Client: My target is an EfeO-type cupredoxin-like domain-containing protein, possibly just one domain of it, and my binder is an antibody Fv.

Target sequence: MSEKNYNYYPSEIKVKANQPVEITLDDKVVGCLRAFTIRDLGVSKYARTPDEKIIFTPNKKGTFTFSCSMGMGYGKIIVE

Starting heavy chain (HC) and light chain (LC): VH: QVQLQQPGAELVKPGASVKVSCKASGYTFTGSLIYWVKQRPGQGLEWIGRIDTANDRINYNQKFKGKATLTVDKSSSTAYMQLSSLTSEDSAVYYCAINTHDGDDLINYWGQGTSVTVSS VL: DIVMTQSQKFMSTSVGDRVSVTCKASQNGHFTLAWYQQKPGQSPKALIYSTSIRFSGVPDRFTGSGSGTDFTLTISNVQSEDLAEYFCQQNGIFSSTFGAGTKLELK

Computed backbone of the complex, before any changes:
Amino acid sequence: MSEKNYNYYPSEIKVKANQPVEITLDDKVVGCLRAFTIRDLGVSKYARTPDEKIIFTPNKKGTFTFSCSMGMGYGKIIVE
Amino acid sequence: QVQLQQPGAELVKPGASVKVSCKASGYTFTGSLIYWVKQRPGQGLEWIGRIDTANDRINYNQKFKGKATLTVDKSSSTAYMQLSSLTSEDSAVYYCAINTHDGDDLINYWGQGTSVTVSS
Amino acid sequence: DIVMTQSQKFMSTSVGDRVSVTCKASQNGHFTLAWYQQKPGQSPKALIYSTSIRFSGVPDRFTGSGSGTDFTLTISNVQSEDLAEYFCQQNGIFSSTFGAGTKLELK
Repeated sequence: MSEKNYNYYPSEIKVKANQPVEITLDDKVVGCLRAFTIRDLGVSKYARTPDEKIIFTPNKKGTFTFSCSMGMGYGKIIVE
Repeated sequence: QVQLQQPGAELVKPGASVKVSCKASGYTFTGSLIYWVKQRPGQGLEWIGRIDTANDRINYNQKFKGKATLTVDKSSSTAYMQLSSLTSEDSAVYYCAINTHDGDDLINYWGQGTSVTVSS
Repeated sequence: DIVMTQSQKFMSTSVGDRVSVTCKASQNGHFTLAWYQQKPGQSPKALIYSTSIRFSGVPDRFTGSGSGTDFTLTISNVQSEDLAEYFCQQNGIFSSTFGAGTKLELK
């Protein structure tokens, strides 16, 4: 995952329920956007470097908002 | 330990400008979000604007465009807010506040506020 | 601009009660919601970010909830030190706004 126009890129991702998901934030992601959250899935991780991985297993299907911790960027995660 | 040091009070004349400092210590300044808040006596909180020290992005409340100017000096870990063309409506307490991360934890801290008094 | 409305300016309560402070956004959109506590003569203190995540050191009797335009700060088992003014804040991509505040008073 990267940054474009001060927002996450891509801003929409699709994943499968009950499958491990691994997200990395490349070196173009700065500031708030390094603090990745998905409130409805209980995900909150600050990835200090591009090598740090955000790993979670979504336990419910649906469309959820991911955002940075301070509201400066947003996207959607679709769990099927 | 995070600290934000602001001057306690500023007395200024109408029509003048004032530059309020906010000196940060106890955390890594670059990568933090710094924002400013106005509070008039007995009233609520009014967001003025913010500066993201990671990418130098600045956002202003439209009400304060032309009134407030936000800058940072990364070498001294100090944020500044300049208020121009002061009137009695600008008399208030002005807070600086930060958001930064310690690992996965979001940290929020506020300065003690600067009381700006505009009087002739 | 997103206006944050706290419809109750004052709320009376007693120690041990459960109270809910409400905050309504003027429109749905991409923003996060935070809650702050302010006591007279003091700087605000952050309680909650991202609608429901407590800042470190905030007692678990403070809970945040909500979605869309409707948000709630709930204080269970109110303590005397919880008597303060409470503000919601939306943080969006381009700007932020505070609600006007709700003062929690002892009955």

What is the site like?

Consultant: It combines strands, bearing residues such as Thr37, Tyr46 and Tyr74, with loops and helical residues such as Arg39. One loop runs from Ser69 to Met72. Every structure and binding effect here is computed from modelled interfaces, not measured. Numbering is sequential along each chain, and residues without HC or LC are the target's. Each mutant is compared with the parent sequence, the best design so far, which initially has no reliable pose.

Client: With LC H30M and LC Y49N, does the binder attach better?

Consultant: No, it is predicted to attach about as before, so the parent stays. A pose does emerge: LC Met30 in CDR-L1 rests on Tyr74 and hydrogen-bonds to it through the backbone, while framework LC Asn49 bonds to the Ser69 backbone. These contacts bring no evident gain.

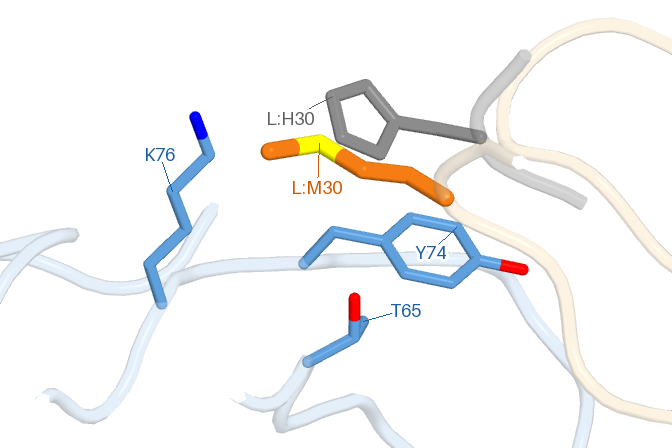
LC H30M near target Thr65, Tyr74 and Lys76, with the old side chain gray, the new one orange and target residues blue. Here and below, any dashes link polar atoms that lie close in one sampled model; the discussion ignores those that don't recur across predictions.

Client: How do LC S50K and LC S52V alter the interaction?

Consultant: They leave the predicted interaction essentially unaltered, and neither is kept. CDR-L2 trades two small hydroxyl side chains for a positive charge and a branched hydrocarbon, without settling into a dependable pose.

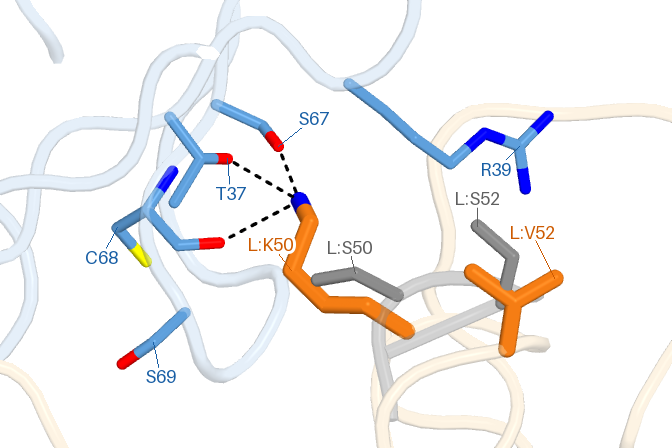
LC S50K and LC S52V near target Thr37, Arg39 and Ser69.

Client: Describe the change in affinity from HC L33D with HC H101R.

Consultant: Predicted affinity falls, so both are dropped. They put charges into CDR-H1 and CDR-H3. Burying charge is costly, but with no trustworthy pose that explanation is a guess.

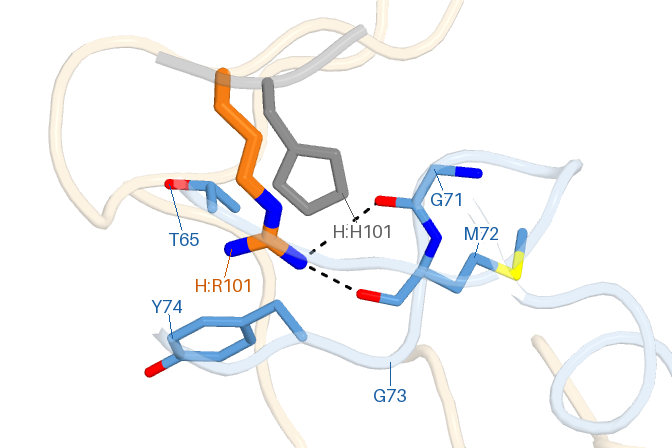
HC H101R near target Met72 and Tyr74, with the old binder laid onto the new pose.

Client: If we introduce HC D104H and LC G92P, should we expect improvement?

Consultant: No, expect a decline, so the parent stands. CDR-H3 loses a negative charge, and proline restricts the CDR-L3 backbone. The pose is too uncertain to show which matters.

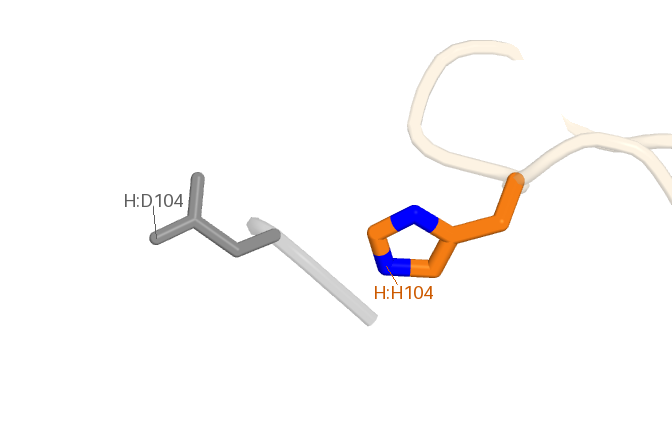
HC D104H, with the old binder laid onto the new pose and no target residue close enough to draw.

Client: Frankly, are HC R50Y and HC D104F bad news for binding?

Consultant: Yes, predicted binding suffers, and we discard them. Aromatic rings replace charged side chains in CDR-H2 and CDR-H3, with no reliable contacts to explain the loss.

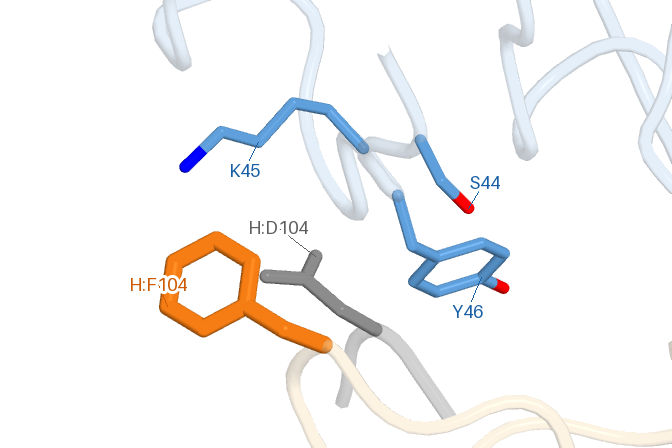
HC D104F near target Ser44, Lys45 and Tyr46.

Client: True or false: the mutant with HC L106S and LC T32K binds less tightly than the parent sequence.

Consultant: True, it is predicted to bind less tightly and is set aside. CDR-H3 loses hydrophobic bulk and CDR-L1 gains a long, charged side chain. The docking remains unresolved, and so does the cause.

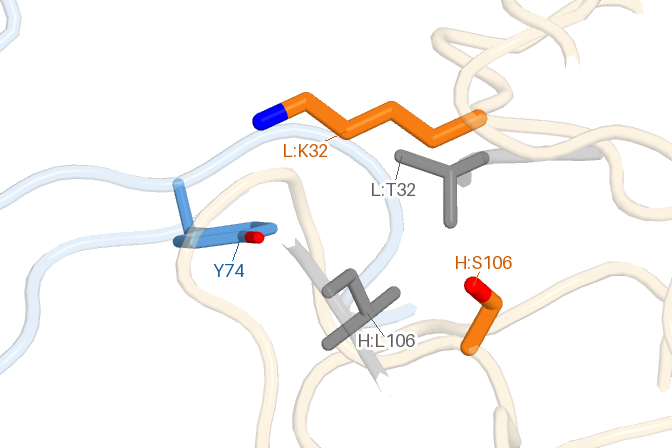
LC T32K and HC L106S with target Tyr74, the old binder laid onto the new pose.

Client: Does the binder attach better after HC D104G and LC S50G?

Consultant: No, modelled attachment is about the same, so the parent remains. Removing both side chains appears tolerable at this stage, though there is still no convincing pose.

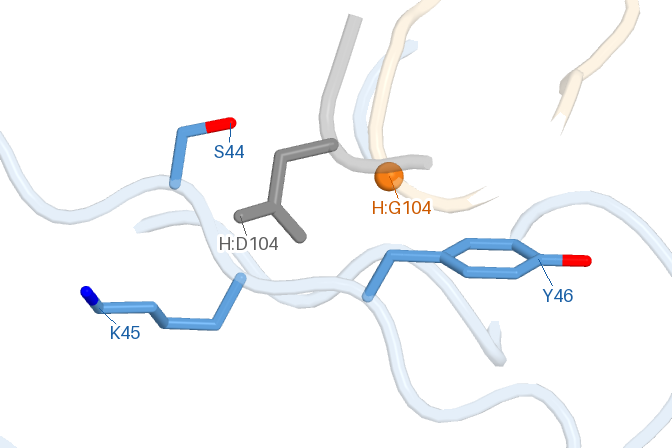
HC D104G near target Ser44, Lys45 and Tyr46.

Client: State how HC N99F alters the interaction.

Consultant: The predicted interaction is enhanced, and this mutant becomes the parent sequence. With polar HC Asn99 in CDR-H3 there is no settled pose; with HC Phe99 there is one, its ring against Met70. Aromatic rings pair well with methionine's sulfur-containing side chain, so this contact plausibly anchors the binder. As the only substitution, it earns the credit.

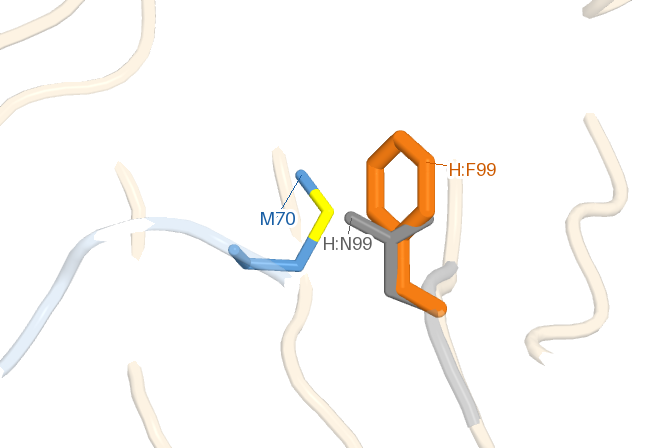
HC N99F beside target Met70.

Client: What happens to affinity with HC L33F and HC D104T?

Consultant: Predicted affinity falls, and both are rejected. In the parent, HC Leu33 nestles against Met70 and Met72, while HC Asp104 lies against Lys45 and hydrogen-bonds to the Tyr46 backbone. The mutant has no reliable pose. The ring may crowd the methionines, or threonine may be a poor substitute for an acid beside lysine.

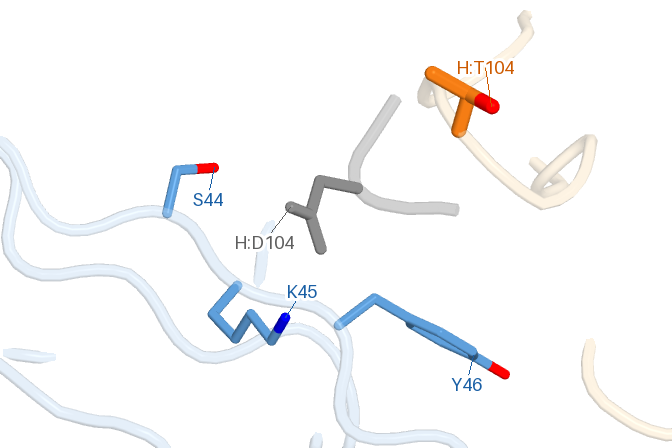
HC D104T near target Lys45 and Tyr46, with the mutant laid onto the parent's pose.

Client: Should we expect improvement from LC F31Y and LC I93L?

Consultant: No, expect no meaningful change, so we keep the parent. LC position 31 has no persistent target contact with either ring. In CDR-L3, LC Leu93 keeps isoleucine's backbone bond to Gly71 and its contact with Tyr74, and adds Met72 and Gly73. The wider nonpolar contact shows no benefit here.

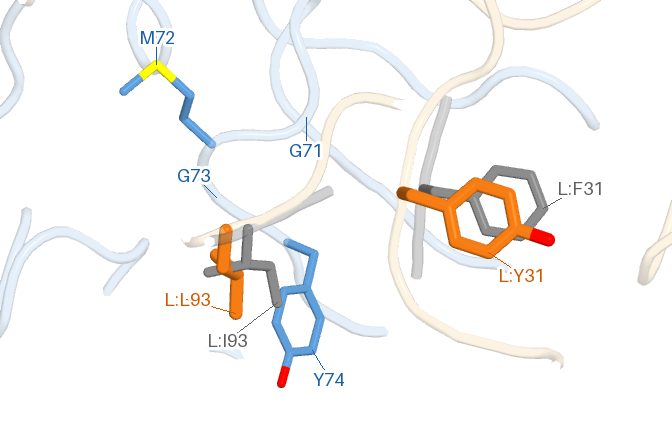
LC I93L and LC F31Y with target Gly71, Met72, Gly73 and Tyr74.

Client: Are HC D52L and LC I93R bad news?

Consultant: No, good news: predicted binding rises, and both enter the parent sequence. In CDR-H2, HC Asp52 only grazes Gly31, Cys32 and Met72, whereas HC Leu52 sits against Gly31. LC Arg93 retains the Gly71 bond and Tyr74 contact, reaches Asn7 and Met72, and hydrogen-bonds to the Asn5 backbone. Its long stem can lie along the surface while its tip finds a polar partner, although the gain belongs to the pair.

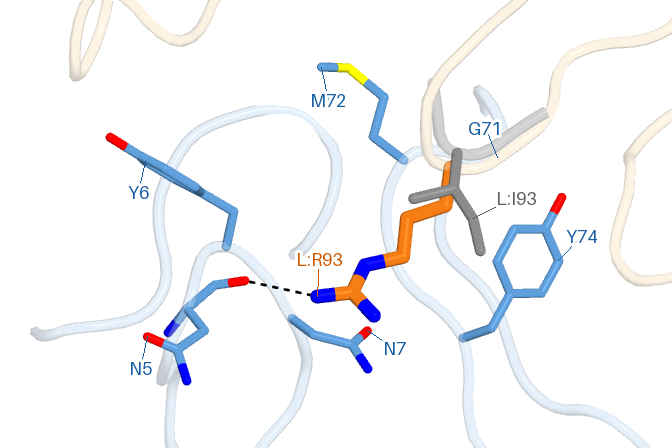
LC I93R near target Asn5, Asn7, Gly71, Met72 and Tyr74.

Client: True or false: adding LC S50L and LC T51M makes it bind less tightly.

Consultant: False; it is predicted to bind more tightly, and both carry forward. LC Ser50 merely brushes Thr37, Arg39 and Ser69, while LC Leu50 fits against Thr37 and Ser69. LC Met51 replaces threonine's hydrogen bond to Arg39 with packing on that residue. Fuller nonpolar contact across CDR-L2 probably outweighs the lost bond.

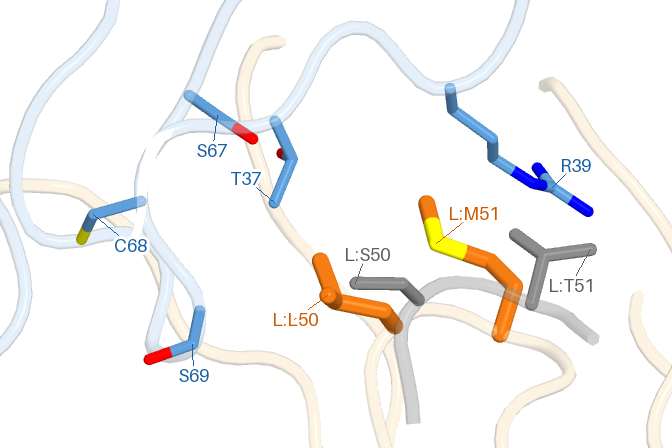
LC S50L and LC T51M near target Thr37, Arg39 and Ser69.

Client: Does it attach better after LC R93V?

Consultant: No, it is predicted to attach less well, so arginine stays. Valine preserves the Gly71 backbone bond and contacts with Met72 and Tyr74, but no longer reaches Asn5 or Asn7. The backbone bond between LC Asn91 and Tyr74 also disappears. This lone substitution suggests that arginine's reach and polar tip matter.

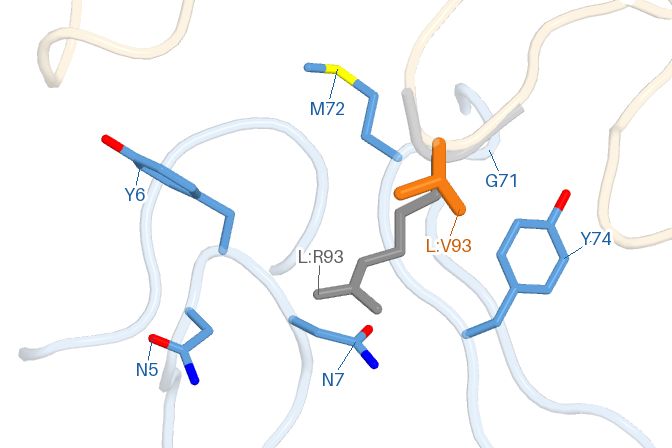
LC R93V near target Asn5, Asn7, Gly71, Met72 and Tyr74.

Client: How do HC F99L and LC Y49F alter the interaction?

Consultant: The predicted interaction is greatly diminished, and neither is kept. HC Leu99 still touches Met70, but without a ring. LC Tyr49 skims Ser69, whereas LC Phe49 meets Ala35 and Tyr46. Elsewhere, HC His101 loses Ala35, HC Asp104 loses Lys45, and LC Phe31 loses a backbone bond to Tyr74. New contacts from HC Leu52 to Met72 and LC His30 to Thr65 apparently fail to compensate. The interface seems to shift, and either substitution could be responsible.

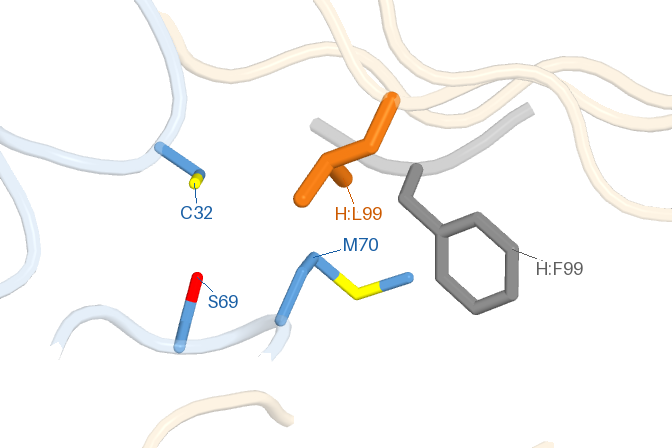
HC F99L near target Cys32, Ser69 and Met70.

Client: Describe the change in affinity from HC G31D and LC H30N.

Consultant: Predicted affinity rises, and both join the parent sequence. HC Gly31 in CDR-H1 scarcely reaches the target's Gly31, while HC Asp31 presses against it and hydrogen-bonds to its backbone. A target glycine leaves its backbone accessible, which may suit a short polar partner. LC Asn30 keeps histidine's contact with Tyr74, and LC Thr32 gains one with Gly71. The two substitutions' contributions cannot be separated.

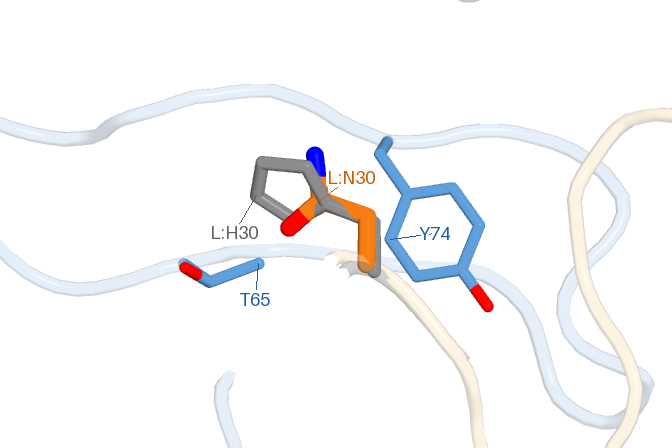
LC H30N near target Thr65 and Tyr74.

Client: If we introduce LC L50A and LC R93K, should the binder improve?

Consultant: No, expect a large decline, so both are dropped. Alanine gives up leucine's close fit on Thr37 and Ser69. Lysine keeps the Asn7 and Tyr74 contacts and the Gly71 bond, but loses the bond to Asn5, suggesting that positive charge alone cannot replace arginine. HC Asp31 also loses its bond to target Gly31. These losses may add up.

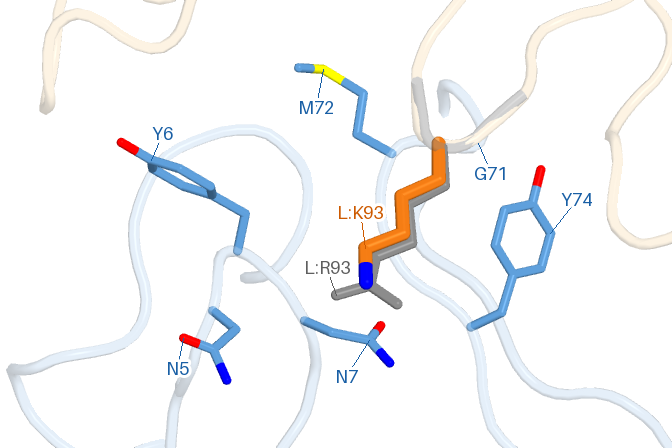
LC R93K near target Asn5, Asn7, Gly71 and Tyr74.

Client: Are HC G103E and LC I53V bad news?

Consultant: No, the prediction is neutral, and the parent stays. HC Gly103 in CDR-H3 hardly meets Tyr46, and glutamate adds only a glancing contact with Arg48. LC position 53 in CDR-L2 makes no lasting contact with either side chain. Both seem peripheral.

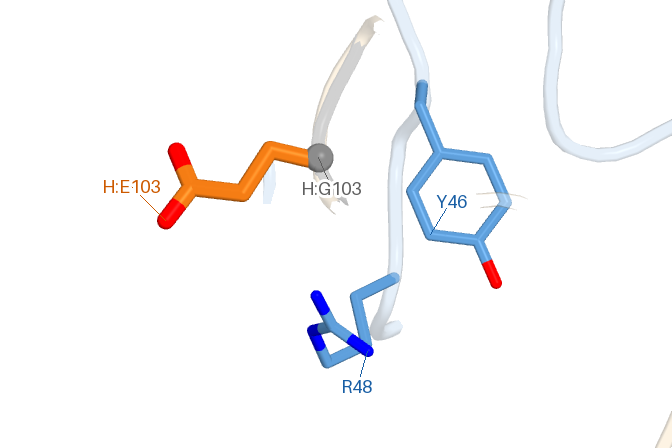
HC G103E near target Tyr46 and Arg48.

Client: Which design comes out best?

Consultant: The one carrying HC G31D, D52L and N99F with LC H30N, S50L, T51M and I93R. It is predicted to bind far better than the start, with moderate confidence in its interface.

Final sequences: VH: QVQLQQPGAELVKPGASVKVSCKASGYTFTDSLIYWVKQRPGQGLEWIGRILTANDRINYNQKFKGKATLTVDKSSSTAYMQLSSLTSEDSAVYYCAIFTHDGDDLINYWGQGTSVTVSS VL: DIVMTQSQKFMSTSVGDRVSVTCKASQNGNFTLAWYQQKPGQSPKALIYLMSIRFSGVPDRFTGSGSGTDFTLTISNVQSEDLAEYFCQQNGRFSSTFGAGTKLELK

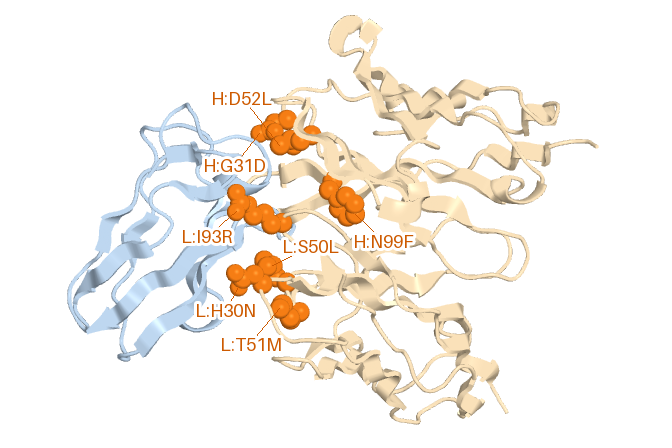
The whole final complex, with the target pale blue, the binder pale orange and side chains that differ from the start as orange spheres.

Client: So what does this target want from a binder?

Consultant: The predictions favor a largely nonpolar cradle for Met70: an aromatic ring at HC Phe99, supported by HC Leu33, Tyr35 and Leu106. Nearby, HC Arg50 and Arg57 cover Met72. They also favor LC Arg93 reaching the Asn5 backbone, while LC Asn30, Thr32 and Asn91 engage Tyr74. Single substitutions directly support only HC Phe99 and LC Arg93.

Paired substitutions suggest sizeable nonpolar side chains at LC 50 and 51 for Thr37, Ser69 and Arg39, and HC Leu52 and Asp31 against target Gly31. HC His101 and Asp104 supply hydrogen bonds to Ser69 and Tyr46.

The predictions argue against shortening LC Arg93 and, less certainly, against shrinking LC Leu50, removing the HC Phe99 ring, or putting charge or extra bulk at HC 33. Changes at LC 31, LC 53 and HC 103 offer little expected gain.